# A minibinder for a RING1-like E3 ligase

The target is the E3 ubiquitin-protein ligase RING1-like protein from *Cinnamomum micranthum* f. *kanehirae*.

Target sequence: MAATTSPESYAPSTCPVDLFFDLDLALTTEEKPASGNPSPDSYVSGMPWDLSAAGICTVCMEEFGAGRGAKRMPCCHVYHDTCISTWLVIDRSCPLCRLPITF

Starting binder sequence: GSEVKTYKFKSKEKAKELLKEAEEKGGIATIDEEEIDELDEKKAVVKVLEDSGKLYLAIDAELKDGTEKSFALIIPNVPDDFDIEDYLEEIDD

Here is the predicted structure of the unmutated complex.
């Protein structure tokens, strides 16, 4: 009862993408393959920069910023654009959680 | 497009050497020694890329109990004399 109307409808996840963006994801993400066979570079280039990313990229172990920005994967892990592009050449997944990525 | 070449580890010992390198260098390792021991070597395939001194391995495997899993190893810098052929062999199939 209180939980159904809970004014604190924030997602329990530490990632802001899951519940808050569910309608936005449905509107912005094409259900059919929007890009039949783009390269990893094209996929990553089309992703918005994650300007709020802090910490380090686990691929290279270097901080975000200083001319190298972050891209956020659907699973909410963040990486430098070049780092994740290189990984996606060999596997279309998140390196850390291993979730597959369709593009 | 075209299929990416696939490899297999020459041995579980060689796979553990790569794991050790990833851990020592602070890279990504989503597989551990126990999981390497549980791989069905005939059903473990590795895709590899070396770029800018980094080694990227995507491992798709079946464990001995039939469980399918995917793993990642990323070694942030490899020695200048590193040779992937010491660890992997190309699969013709």
């Amino acid at each position: 009862m209180a939980a159904t109307t809970s004014p604190e409808s924030y997602a329990p996840s530490t990632c802001p993408v899951d519940l808050f963006f569910d309608l936005d994801l449905a509107l912005t993400t094409e259900e059919k393959p929007a890009s039949g066979n783009p390269s990893p570079d094209s996929y990553v280039s089309g992703m918005p920069w994650d300007l709020s990313a802090a910490g380090i990229c686990t691929v290279c172990m270097e901080e975000f910023g200083a001319g190298r920005g972050a891209k956020r994967m659907p699973c909410c892990h963040v990486y430098h654009d070049t780092c994740i592009s290189t990984w996606l050449v060999i596997d279309r997944s998140c390196p850390l959680c291993r979730l597959p990525i369709t593009f | 497009g075209s299929e990416v070449k696939t490899y297999k580890f020459k041995s579980k010992e060689k796979a553990k050497e790569l794991l050790k390198e990833a851990e020592e260098k602070g890279g990504i390792a989503t597989i551990d020694e126990e999981e390497i021991d549980e791989l069905d070597e005939k059903k473990a395939v590795v895709k590899v890329l070396e770029d800018s001194g980094k080694l990227y391995l995507a491992i798709d495997a079946e464990l001995k109990d039939g469980t399918e899993k995917s793993f990642a190893l990323i070694i942030p810098n490899v020695p200048d004399d590193f040779d992937i052929e010491d660890y992997l062999e190309e699969i013709d199939d």

All structures and effects on binding are computed rather than measured, and may be mistaken.

## Trial 1: I28S+A58K

In the starting binder, the first parent sequence, loop residue I28 rests against target T58, V59 and L96, while A58 on strand 3 meets target W87, I90 and D91. With I28S+A58K, the model finds binding far less likely, and the parent sequence stays. No reliable pose emerges, so contacts cannot show which replacement is responsible.

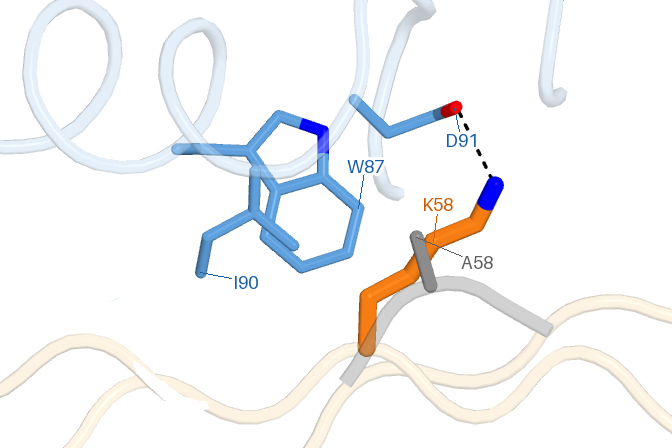
A58K beside target W87, I90 and D91, with the old side chain gray, the new one orange and target residues blue. These views use one predicted model apiece and draw its polar contacts as dashes; the description keeps to bonds found in a majority of the models.

## Trial 2: L57M+F71Y

Binder L57 on strand 3 grazes target W87 and I90, and F71 on strand 4 grazes target R98. This variant is more likely to bind, by the model, and becomes the parent sequence. Both new side chains remain marginal, but binder V4 now meets target I90 and binder S70 hydrogen-bonds to target R98, suggesting an indirect benefit.

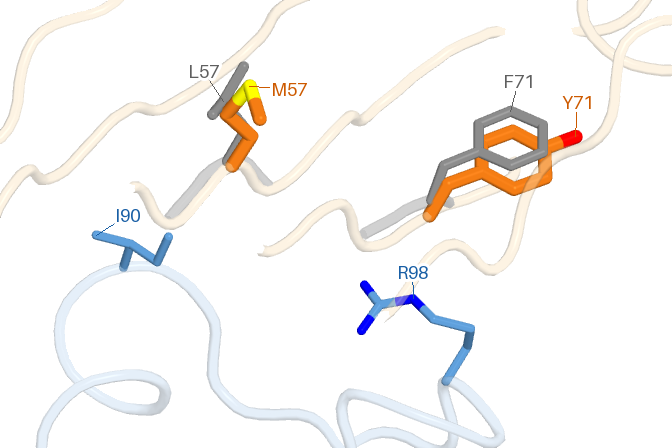
L57M+F71Y with target I90 and R98.

## Trial 3: K42E+S52D+A58K+V78I

Binder loop residues K42, S52 and V78 have no lasting target contact; A58 lies against target W87, I90 and D91. The modelled likelihood of binding rises, and all four replacements are carried forward.

Of the four, only K58 engages the target, touching I90 and forming a salt bridge with D91. Binder D60 no longer sits near that like charge, and binder Y56 reaches target I90. Better charge pairing is a plausible cause, though it is not isolated. Lysine can evidently fit here, which casts suspicion on I28S in trial 1.

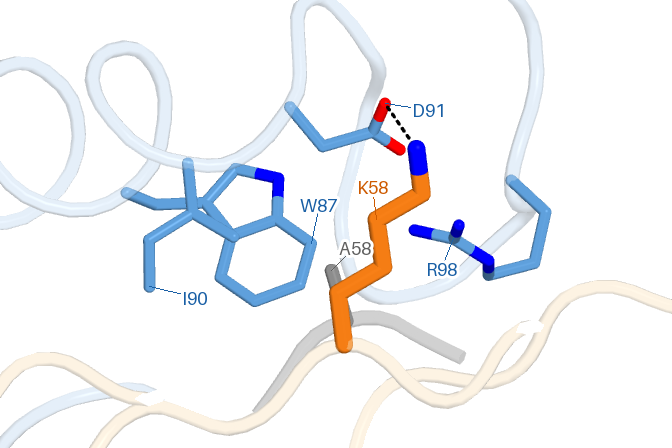
A58K with target W87, I90, D91 and R98.

## Trial 4: I84V

I84 sits in a binder loop off the interface. The model rates the valine variant about as likely to bind, and the parent sequence is retained. V84 also stays clear of the target, so the lost carbon probably matters little.

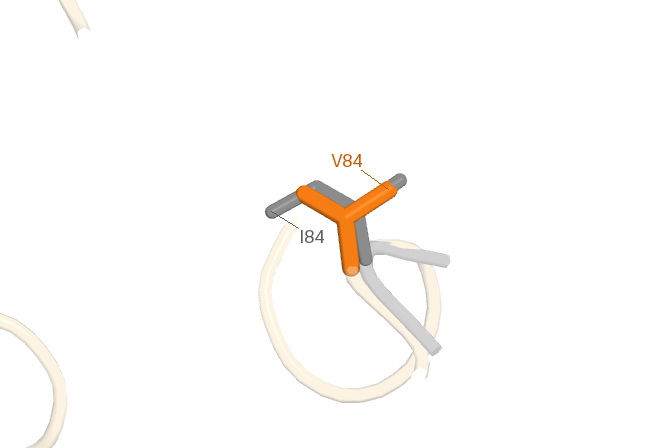
I84V, with no target residue close enough to draw.

## Trial 5: A72G

On binder strand 4, A72 nestles against target W87, P95 and R98. Glycine makes binding far less likely in the model and is dropped. G72 only brushes W87, and binder S70 loses its hydrogen bond to target R98. The alanine methyl appears to fill a small hollow; glycine may also loosen the strand.

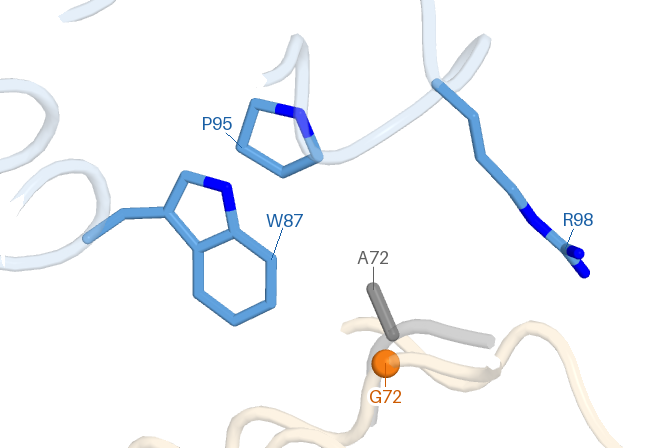
A72G with target W87, P95 and R98.

## Trial 6: S2P

S2, near the binder's amino terminus, has no stable partner on the target. By the model, S2P is more likely to bind, and it joins the parent sequence. Proline has no partner either, although binder I74 gains contact with target P95. The contacts offer no direct explanation.

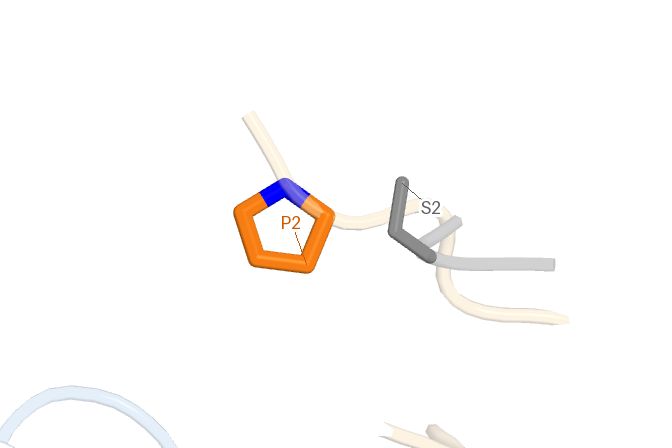
S2P, with no target residue within drawing range.

## Trial 7: T30W

Binder loop residue T30 leans on target R98 in the current parent sequence. Predicted binding becomes far less likely with tryptophan, so threonine stays.

W30 touches target W87, P95 and R98, hydrogen-bonds to the P95 backbone, and bonds to R98 through its own backbone. However, binder S70 loses its hydrogen bonds to R98, and binder Y56 leaves target I90. The bulky ring seems to make its contacts at the expense of a better arrangement.

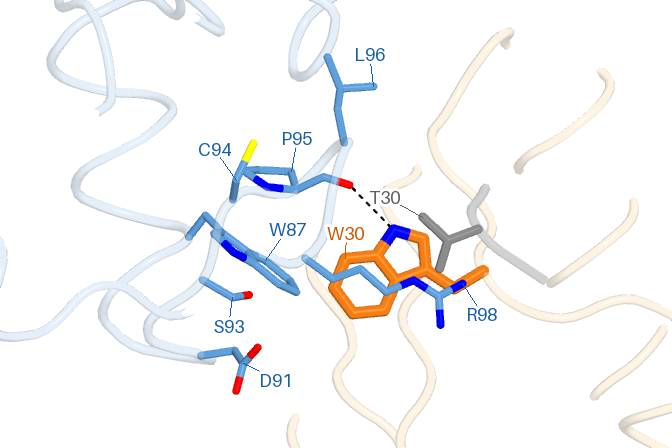
T30W with nearby target residues, including W87, P95 and R98.

## Trial 8: V48R+D51R+Y71W+A72W

Binder V48, D51 and Y71 lightly touch target I90, T86 and R98, respectively, while A72 sits against target W87, P95 and R98. The combination is far less likely to bind, by the model, and is discarded. It yields no dependable pose. Crowding at position 72 is a reasonable suspect, but the other replacements may contribute.

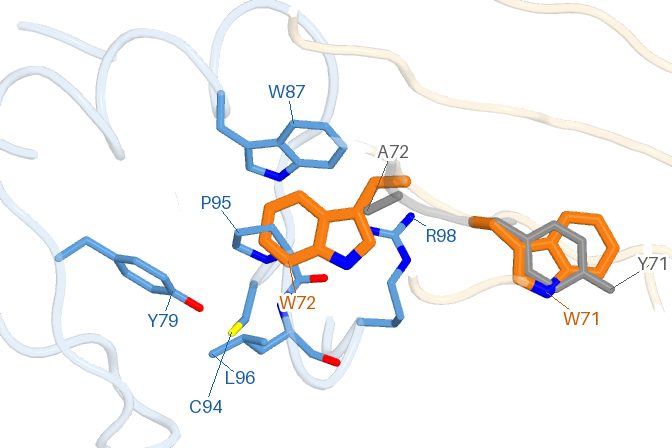
Y71W+A72W laid onto the earlier pose, near target W87, P95 and R98.

## Trial 9: L19A+I28S

L19 in binder helix 1 lies off the interface, whereas I28 covers target T58, V59, P95 and L96. The model judges binding far less likely, and neither replacement is kept. S28 retains only T58, and binder T30 and A72 lose their packing against target R98. A small polar serine probably cannot cover this largely hydrophobic patch. That agrees with trial 1, although L19A could also weaken the fold.

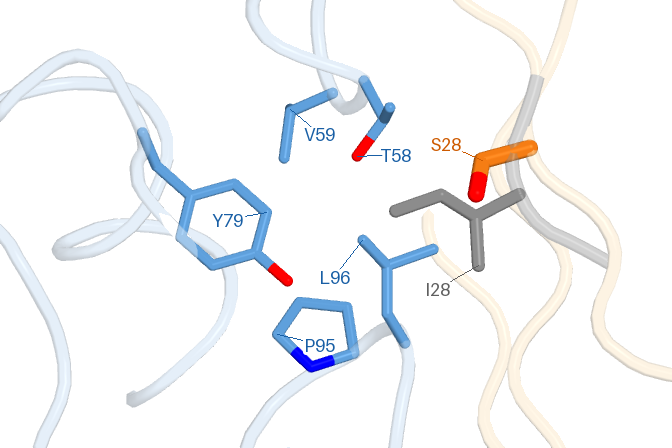
I28S with target T58, V59, Y79, P95 and L96.

## Trial 10: P76D

Binder loop residue P76 lies against target C60 and M61. Aspartate sharply lowers the modelled likelihood of binding, leaving the parent sequence unchanged. D76 keeps C60 but loses M61, and binder T30, S70 and A72 lose interactions with target R98. Proline likely supplies both a nonpolar surface for methionine and a useful loop shape.

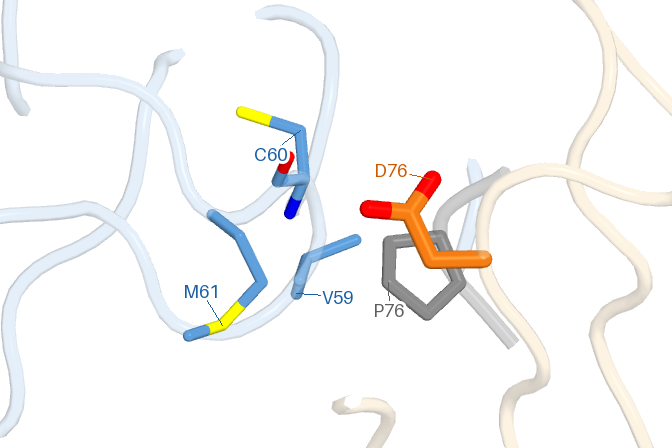
P76D with target V59, C60 and M61.

## Trial 11: T30P+M57I

Binder T30 contacts target R98, and binder M57 skims target W87. The pair is far less likely to bind in the model and is set aside. I57 still skims W87, but P30 loses steady contact. The binder's S70 hydrogen bond to R98 disappears, as does its A72 packing with target P95 and R98. As in trial 7, replacing T30 may unsettle this region, though M57I could share the blame.

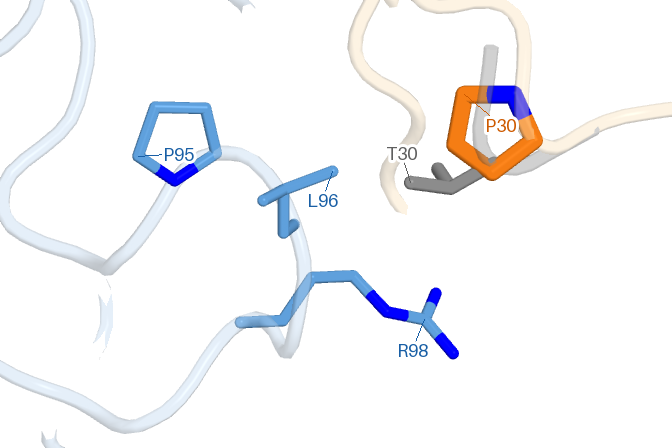
T30P with target P95, L96 and R98.

## Trial 12: K54V

K54 on binder strand 3 touches target C60. The predicted chance of binding is essentially unchanged, and lysine stays. Valine preserves the contact, suggesting that it depends on side-chain carbon more than on charge.

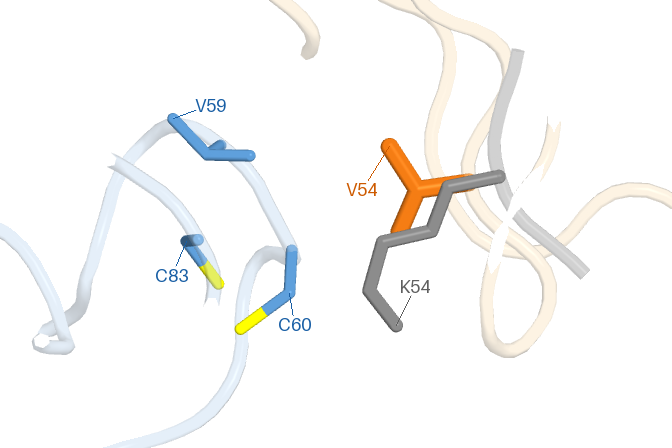
K54V with target V59, C60 and C83.

## Trial 13: D51R+A72D

D51 on binder strand 2 just reaches target T86; binder A72 fits against target W87, P95 and R98. By the model, this variant is far less likely to bind, and it is not adopted.

R51 hydrogen-bonds to T86, and D72 forms a salt bridge with R98. Yet D72 also lies near the negative target D91, and binder S70 loses a hydrogen bond to R98. Repulsion and the cost of removing water from a carboxylate beside W87 and P95 probably outweigh the new bonds.

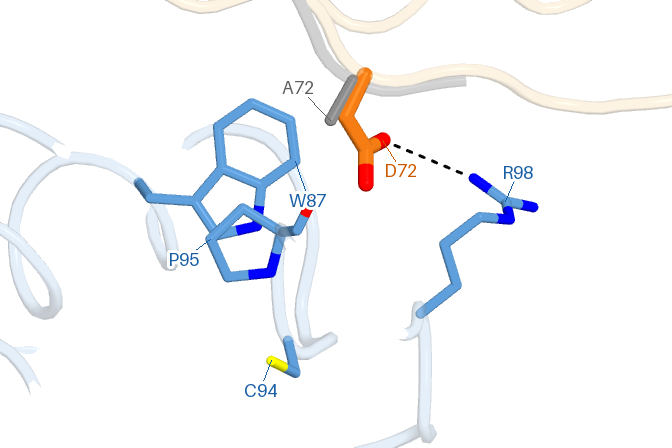
A72D with target W87, C94, P95 and R98.

## Trial 14: D51E

Binder D51, in glancing contact with target T86, is now replaced alone. Binding is about equally likely in the model, so the parent sequence stands. The longer glutamate settles against T86, but this contact apparently adds little.

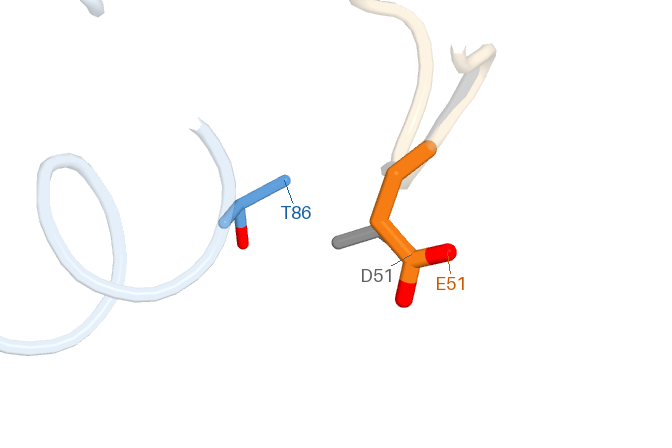
D51E with target T86.

## Trial 15: P2D+L49V

Binder P2 has no persistent contact, while L49 on strand 2 spans target T86, V89 and I90. The model makes this pair less likely to bind, and it is dropped. D2 grazes V89, and V49 holds only I90. Valine's shorter reach is a likely cause, but undoing the favorable S2P may also matter.

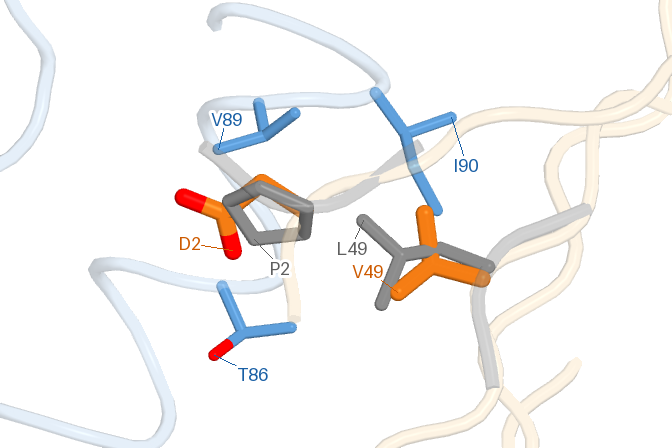
P2D+L49V with target T86, V89 and I90.

## Trial 16: T30P+L49K+L55I+K58R

Binder T30 meets target R98, and binder L49 covers target T86, V89 and I90. Binder L55 has no regular contact, while K58 touches target I90 and pairs with D91. Modelled binding is far less likely, and the parent sequence remains.

The binder adopts a different pose. Its K49 meets target I56, and its R58 lies against target V59, M61 and W87, hydrogen-bonding to the V59 backbone. Losing both the leucine contacts and the salt bridge may undermine the earlier pose, but no single replacement can be blamed.

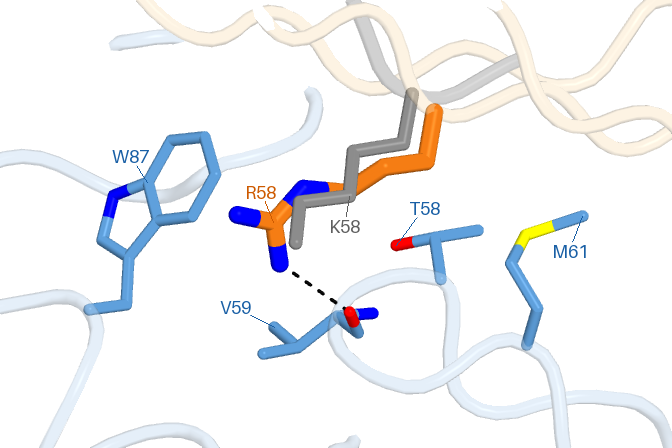
K58R, with the old binder laid onto the new pose, beside target T58, V59, M61 and W87.

## Trial 17: E21I

E21 in binder helix 1 makes no sustained target contact. With isoleucine the design is more likely to bind, by the model, and the replacement is kept. I21 also stays off the interface, and binder I74 loses contact with target P95, so the contacts do not explain the gain.

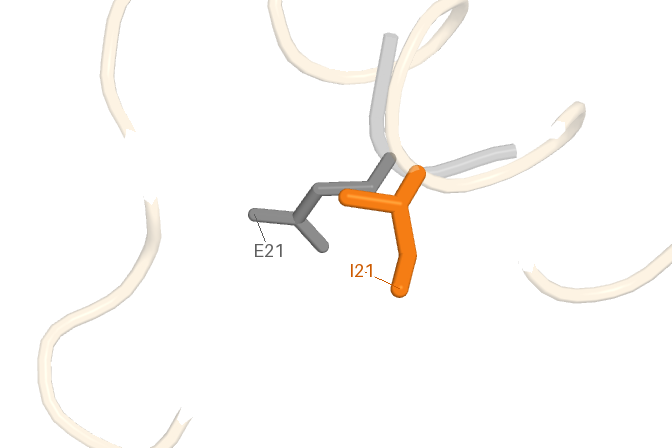
E21I, with no target residue near enough to show.

## The resulting design and what the predictions favor

The best design carries S2P+E21I+K42E+S52D+L57M+A58K+F71Y+V78I and is predicted to be far more likely to bind than the starting binder.

Final sequence: GPEVKTYKFKSKEKAKELLKIAEEKGGIATIDEEEIDELDEEKAVVKVLEDDGKLYMKIDAELKDGTEKSYALIIPNIPDDFDIEDYLEEIDD

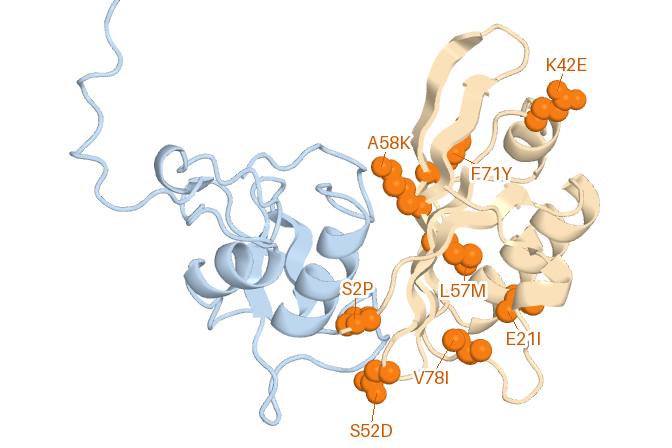
The final complex, with the target pale blue, the binder pale orange and side chains that differ from the start as orange spheres.

The predictions favor nonpolar cover for the target's hydrophobic surface. Binder I28 lies over target V59, P95 and L96, binder L49 reaches target V89 and I90, and binder P76 meets target C60 and M61. Binder Y56 and I74 cover target V59 and W87, though no trial tests them. Position 72 appears to need a small nonpolar side chain: alanine outperforms glycine and the variants containing tryptophan or aspartate.

Around this surface, the favored designs pair binder K58 with target D91 and keep binder T30 and the hydrogen-bonding S70 beside target R98. Binder positions 51 and 54 tolerate glutamate and valine, respectively. The predictions argue against shortening the main hydrophobic side chains, placing acids at binder positions 72 or 76, and adding bulk or new bonds that disturb the existing arrangement around target R98.